# Mutating a minibinder against a ribonuclease P protein

The target is the protein component of ribonuclease P from Alphaproteobacteria, part of the enzyme that trims precursor tRNAs. The site is strongly basic, with R11, K23, R55, K56, R63 and R67 alongside the nonpolar F14, L15, V89 and I91.

Target sequence: MSPRLVHLKNRGEFLKVAAARRKFVTPSLILQARPHEQGEKGEAAPIRVGFTVSRKVGNAVVRNRVRRRLRAAADEILPEFAGANSDFVVIGRRAALDEDFTTLAGHLKSALAKYDKNISGQTDKRRPGKKPARKPGQKIHK

Starting 63-residue binder: SPELDAFYDAMTEEEEREFFAFLGLDPSLADIYDLQALVDLENPEDRAELRAFREKLRARAAQ

Co-folded model of the target and the binder:
Amino acid sequence: MSPRLVHLKNRGEFLKVAAARRKFVTPSLILQARPHEQGEKGEAAPIRVGFTVSRKVGNAVVRNRVRRRLRAAADEILPEFAGANSDFVVIGRRAALDEDFTTLAGHLKSALAKYDKNISGQTDKRRPGKKPARKPGQKIHK
Amino acid sequence: SPELDAFYDAMTEEEEREFFAFLGLDPSLADIYDLQALVDLENPEDRAELRAFREKLRARAAQ
Repeated sequence: MSPRLVHLKNRGEFLKVAAARRKFVTPSLILQARPHEQGEKGEAAPIRVGFTVSRKVGNAVVRNRVRRRLRAAADEILPEFAGANSDFVVIGRRAALDEDFTTLAGHLKSALAKYDKNISGQTDKRRPGKKPARKPGQKIHK
Repeated sequence: SPELDAFYDAMTEEEEREFFAFLGLDPSLADIYDLQALVDLENPEDRAELRAFREKLRARAAQ
């Protein structure tokens, strides 16, 4: 099944991703991520993505160019991570304006790979060491 | 949206922070989010909020 890239559109959706406090910084962009919770309606859209480029990057012409470049990179890279079942916000940085496209897409892929490893590592627990050592005297049979 | 972009470009940094506060948000989010993330012109409530804020700025500039 091909992944569906549904775009975040409303304020609440963007803010919910920011509140998850998972961000991955690259030279040209910052990736914010929020894994979907079990039973969340986002399961009908395995990946949702939003884009934002603040005034600090430039005027409308510059911001729209960066946004288009980020969307193109996301269209190319995000399908590889459809199994993440997550919402993402891609924040454009000034470097994204003129960064080589292959490098820009590589930054997004690197951020997503770090995220993917992060959420997988939470489930990669082998049996920890034995239970904490008994307190002196906690086992008193006598 | 050309209209939203023109409004956003015309704002000072202080006015932008005021807009975030007007929306009930932490003004520091202005360093990260653009208005397209916060305002959906297809949403009547968002359009009304934008109009109200623009009226506030216009009234202040007329003083």

All structures and binding changes here are computed predictions, not observations. Each mutant is made from, and compared with, the best design so far, called the baseline. Mutations always refer to the binder.

## The target's strands and binder helix 1

Following I32D, predicted binding is greatly enhanced. The isoleucine in helix 3 rests against target I91. Aspartate keeps that contact and adds a salt bridge to target K23, so the gain probably comes from pairing a nearby positive charge. This mutant becomes the baseline.

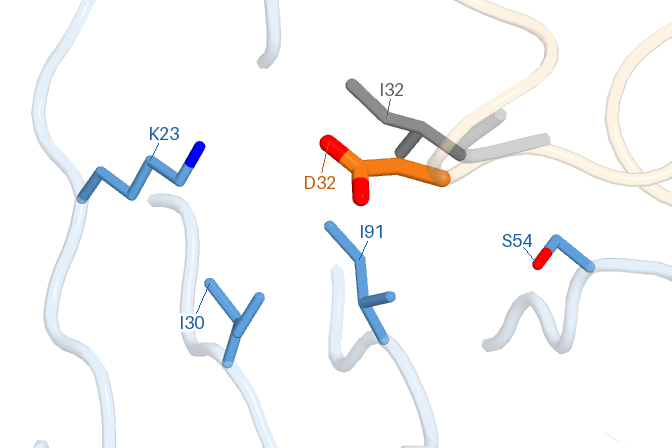
I32D near target K23 and I91, with the old side chain gray, the new one orange and target residues blue. Each close-up shows one of several predicted models, with close polar atoms joined by dashes; the description keeps to bonds found in a majority of the models.

Provided Y8L and A37Y are present, the binder's predicted hold loosens sharply. In the baseline, Y8 of helix 1 lies against target R55 and R63, and the loop residue A37 touches target F14. The mutant cannot be placed reliably, so neither mutation can be singled out, and both are dropped.

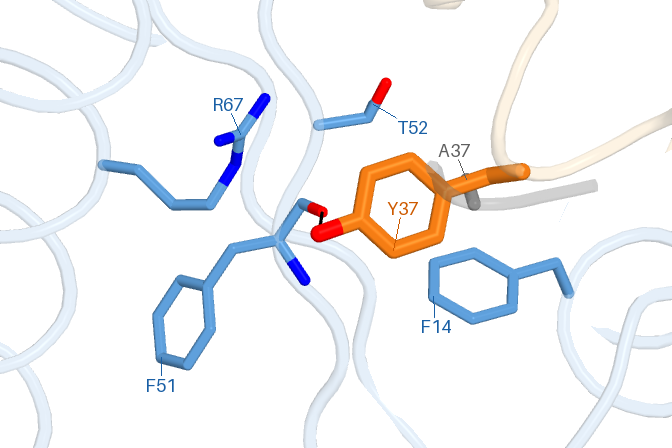
A37Y with target F14, F51, T52 and R67.

Introduced together, Y8F, L29M and D46Y give a much poorer modelled affinity. F8 lacks the hydroxyl for a hydrogen bond to the target R55 backbone, while M29 in helix 3 meets target L15. In helix 4, Y46 trades a salt bridge with target R11 for packing. The blame cannot be apportioned, and the baseline stands.

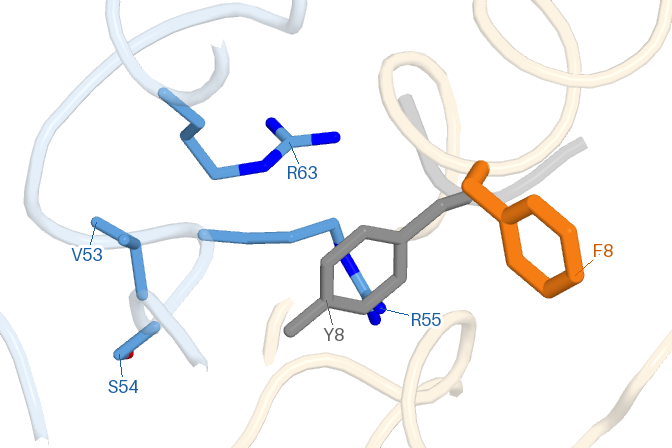
Y8F with target S54, R55 and R63.

## Around target R55 and K56

The M11Q/E16D mutant is predicted to bind about as well as the baseline. Loop position 11 bonds to target R55 through its backbone, which glutamine also supplies. In helix 2, the shorter D16 stops packing against that arginine but retains the salt bridge. Neither mutation is kept.

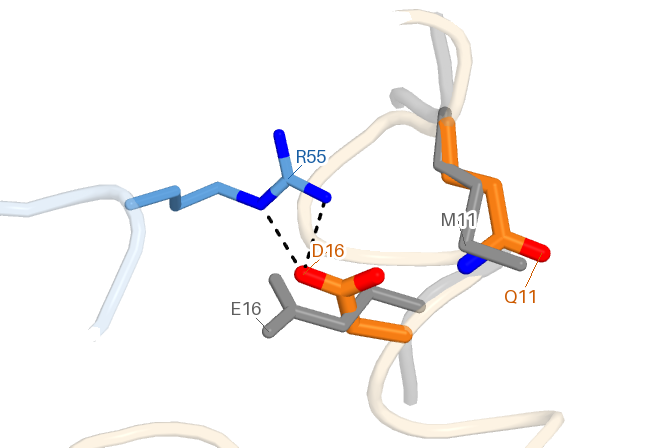
E16D and M11Q with target R55.

Following Y8A, computed binding is essentially unaltered. Alanine only grazes target R55 and R63, giving up the tyrosine's packing and hydrogen bonds. Those contacts therefore seem dispensable, and the earlier losses may owe more to the accompanying mutations. Y8 stays.

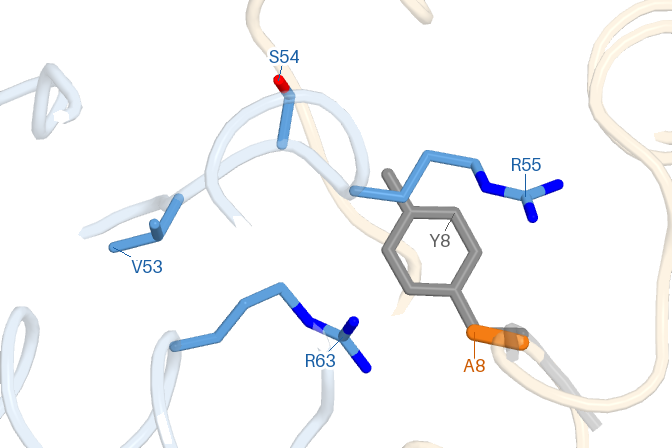
Y8A with target S54, R55 and R63.

With D31S and D46N, the predicted hold loosens greatly. S31 in helix 3 preserves a backbone hydrogen bond to target S54 but loses the salt bridge to target K56, and N46 scarcely reaches target R11. Removing two acids opposite a basic surface may be the cost, though helix 1 contacts also slip. The pair is discarded.

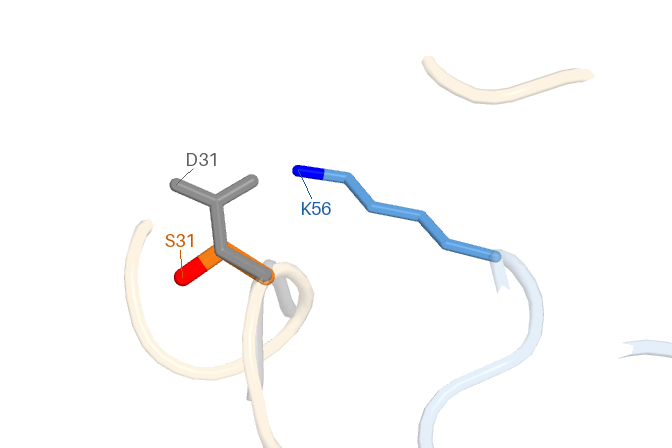
D31S with target K56.

Introduced into helix 2, E13Q and E16Q severely compromise the modelled affinity. Position 13 has little contact before or after. Q16 still lies along target R55 but forms no salt bridge, and binder D31 loses its bridge to target K56. Reduced negative charge is a plausible cause, and the baseline is unchanged.

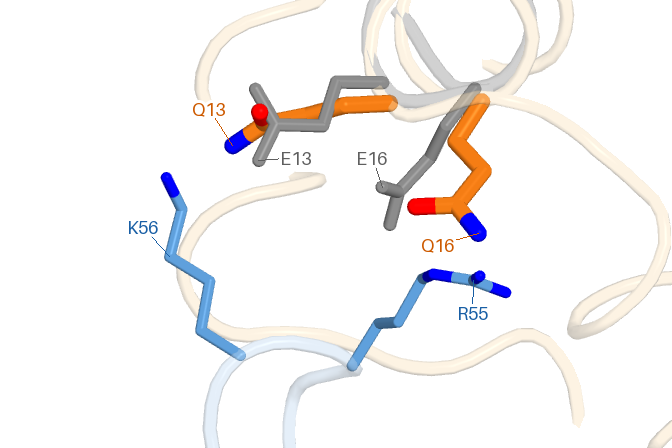
E16Q and E13Q with target R55 and K56.

The E16V/D46Q mutant is predicted to bind better. V16 lies against target R55 and Q46 against target R11, each without the former salt bridge. Neither bridge is thus indispensable, and packing against arginine's long side chain may compensate, although the contacts do not explain why Q16 and Y46, which also pack, appear in poorer mutants. Both mutations enter the baseline.

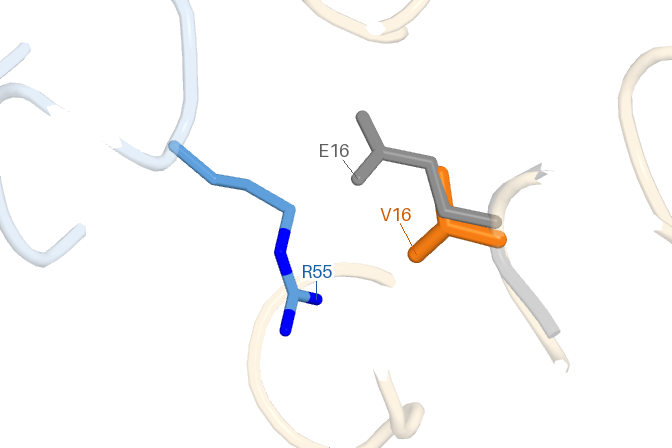
E16V with target R55.

## Around target R11 and F14

Following E49Y, predicted binding is reduced. The glutamate in helix 4 forms a salt bridge with target R11, whereas tyrosine finds no lasting partner. Binder Q46 also leaves that arginine as binder L23 and L25 engage it, suggesting an unhelpful local rearrangement. E49 is retained.

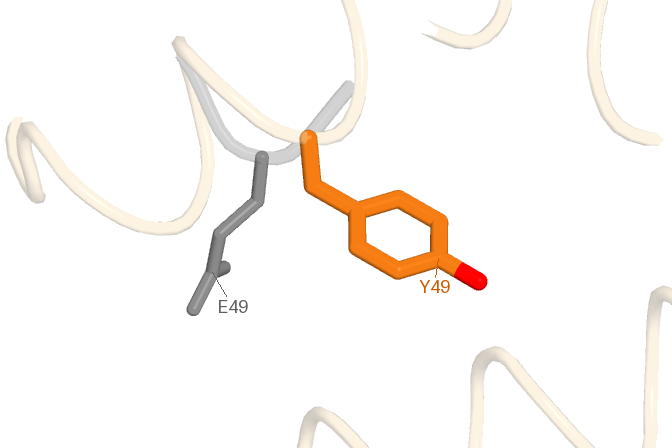
E49Y, with the old binder laid onto the new pose and no target residue close enough to draw.

With E49Q, the predicted hold stays about the same. Glutamine also gives up the bridge to target R11, but Q46 keeps its contact. The tyrosine's penalty therefore probably reflects its bulk more than the missing charge. The baseline remains.

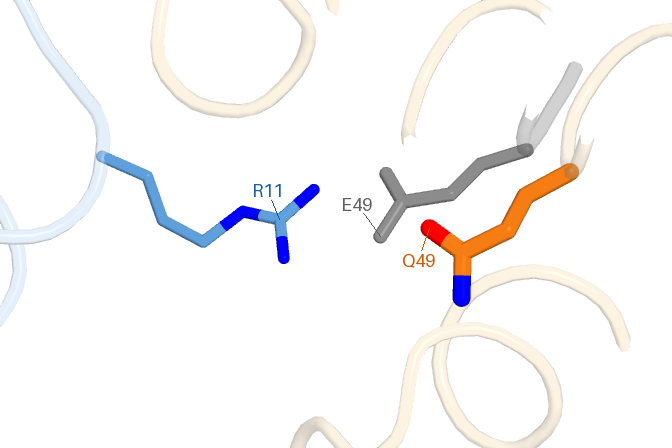
E49Q with target R11.

Introduced together, L23I and L25F lower the modelled affinity. At the end of helix 2, I23 presses on target R11, which leucine only brushes. In the following loop, F25 keeps the contact with target L15 and also reaches R11. The added contact may amount to crowding, and the pair is dropped.

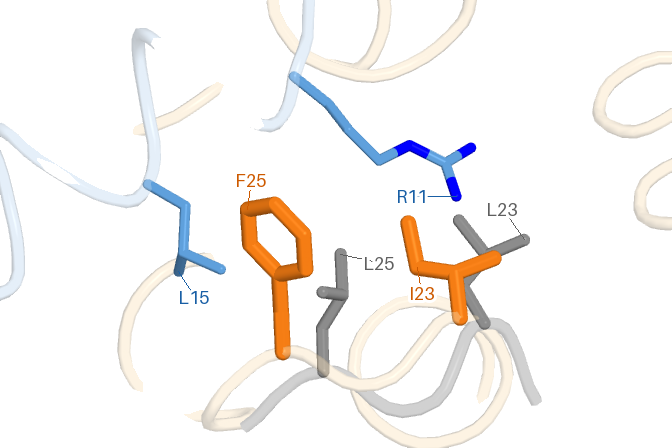
L25F and L23I with target R11 and L15.

The Q36R/A37S/L38V mutant is predicted to bind about as well as the baseline. Within this loop, S37 adds a hydrogen bond to target T52, and V38 adds packing against target R11. R36 bonds to target N64 but brings a positive charge close to target R67, which may cancel the gains. None is carried forward.

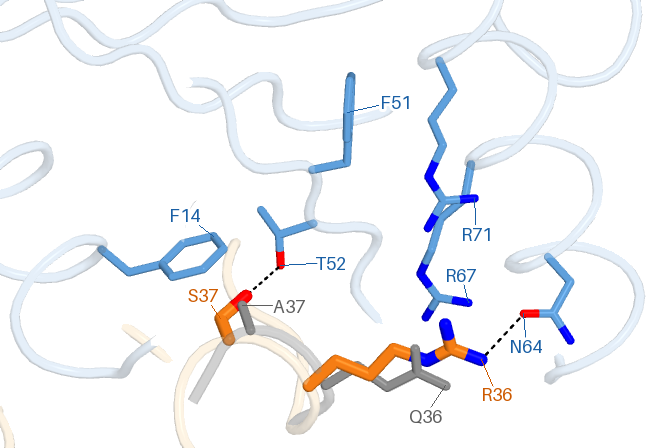
A37S and Q36R with target F14, T52, N64 and R67.

Following E13D, L38F and K56I, computed binding is enhanced. D13 gains a salt bridge to target R55, near the position that lost one with E16V. F38 keeps leucine's backbone bond to target R11 and spreads its ring over target R11, F14 and L15. Binder position 56, in helix 4, makes no lasting contact either way, though losing lysine removes a positive charge. Each could contribute, and all three join the baseline.

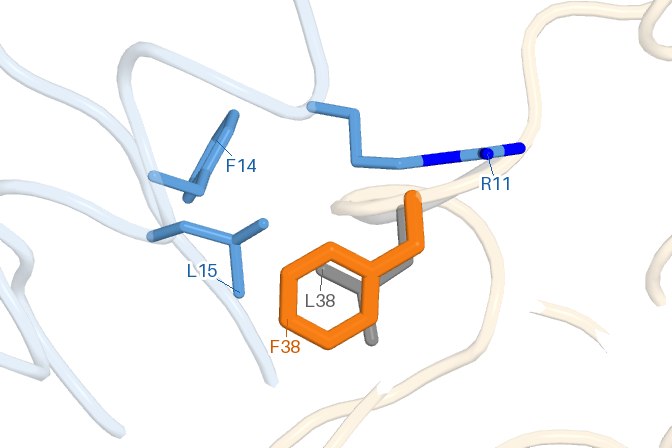
L38F with target R11, F14 and L15.

With A37I, the predicted hold is about unchanged. Isoleucine keeps the contact with target F14 and reaches target T52. Meanwhile binder D34 loses hydrogen bonds to target T52 and V53 but gains a bridge to target R63, apparently an even trade. A37 stays.

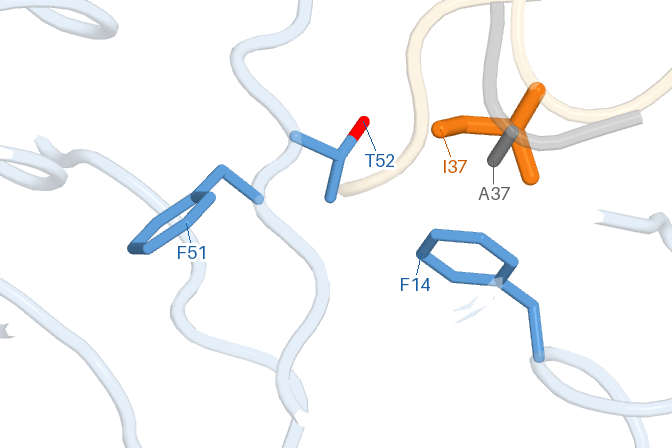
A37I with target F14, F51 and T52.

Introduced together, D5V, D9Y and F38Y give a far weaker modelled affinity. Both helix 1 aspartates form salt bridges with target R63 in the baseline, and tyrosine adds a hydroxyl to a ring that lies on nonpolar target F14 and L15. Either alteration could hurt, but no dependable pose emerges to show which. All three are discarded.

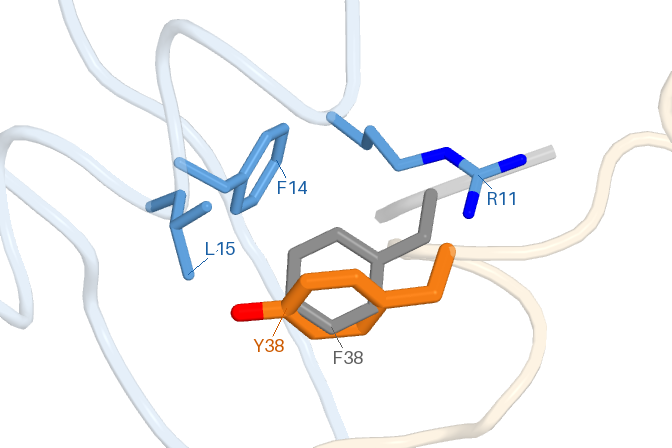
F38Y with target R11, F14 and L15.

## Binder helix 2 and the preceding loop

The L23V mutant is predicted to bind far worse. Valine gains contact with target R11, yet the binder shifts, breaking the bridge from its D5 to target R63 and the bond from its D31 to target S54. The smaller side chain may support the binder's fold less well. L23 is kept.

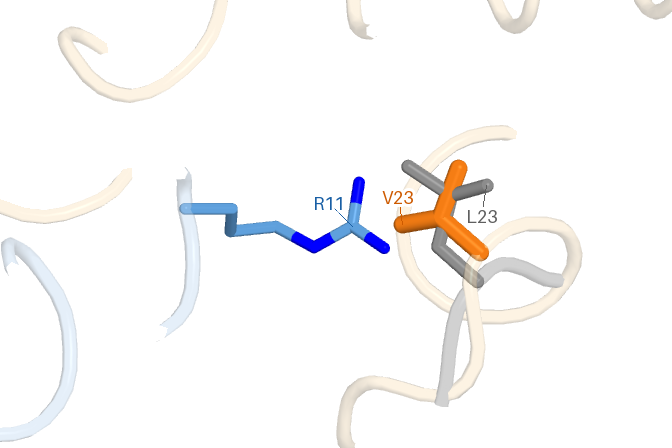
L23V with target R11.

Following V16W, predicted binding is greatly reduced. Tryptophan lies against target R55, as valine does, but contacts reshuffle elsewhere: new hydrogen bonds appear, while binder D5 loses its bridge to target R63 and binder D31 its backbone bond to target K56. The large ring probably disturbs the fit, and V16 remains.

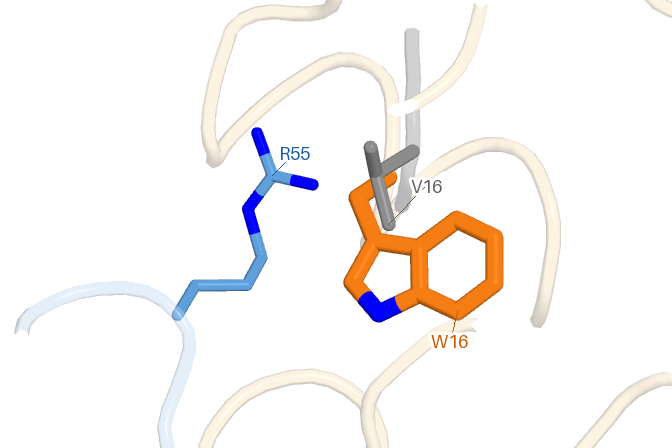
V16W with target R55.

With T12R and L23I, the predicted hold is roughly maintained. Loop position 12 only skims target R55 before and after, and I23 again meets target R11. Isoleucine thus appears tolerable where the smaller valine is not, pointing to L25F as the likelier cause of that earlier pair's loss. Neither mutation is adopted.

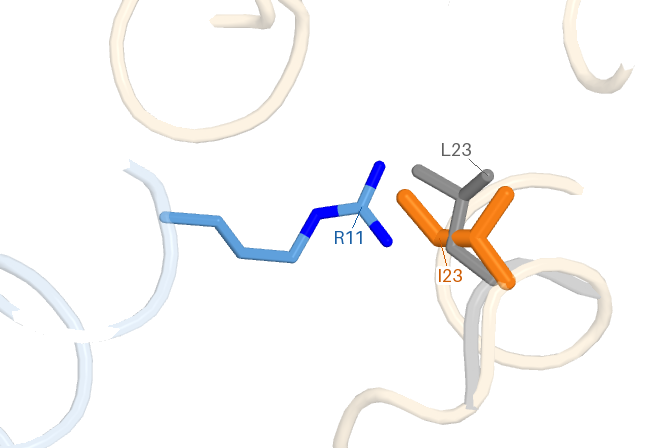
L23I with target R11.

## What this target wants from a binder

The best design carries E13D, E16V, I32D, L38F, D46Q and K56I. It has a confidently modelled interface and is predicted to bind far better than the starting binder.

Final sequence: SPELDAFYDAMTDEEVREFFAFLGLDPSLADDYDLQAFVDLENPEQRAELRAFREILRARAAQ

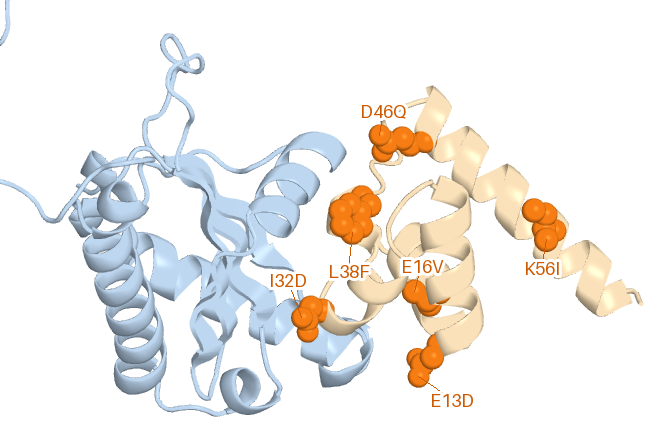
The final complex, with the target pale blue, the binder pale orange and side chains that differ from the start as orange spheres.

The predictions favor a binder that sets acids against this site's basic residues. The clearest case is binder D32, which pairs with target K23 and, in the final design, K56. Binder D5 and D9 meet target R63, D13 meets target R55, and D34 meets target R67 while hydrogen bonding to target T52 and V53, though none of these four is tested alone.

The favored design also covers the nonpolar patch, with binder Y33 on target F14, A18 and V89, F38 on target F14 and L15, and L25 on target L15. Not every arginine contact needs an acid: compact V16 and neutral Q46 are accepted together, and position 49 tolerates glutamine. Position 8 accepts alanine, and position 37 isoleucine.

The predictions argue against tryptophan at binder position 16, tyrosine at 49 and valine at 23. Less directly, they discourage phenylalanine at 25 and neutralizing the acidic pairs at 5 and 9, 13 and 16, or 31 and 46 with the mutations tried here. An extra local contact is worth little if the rest of the interface moves to accommodate it.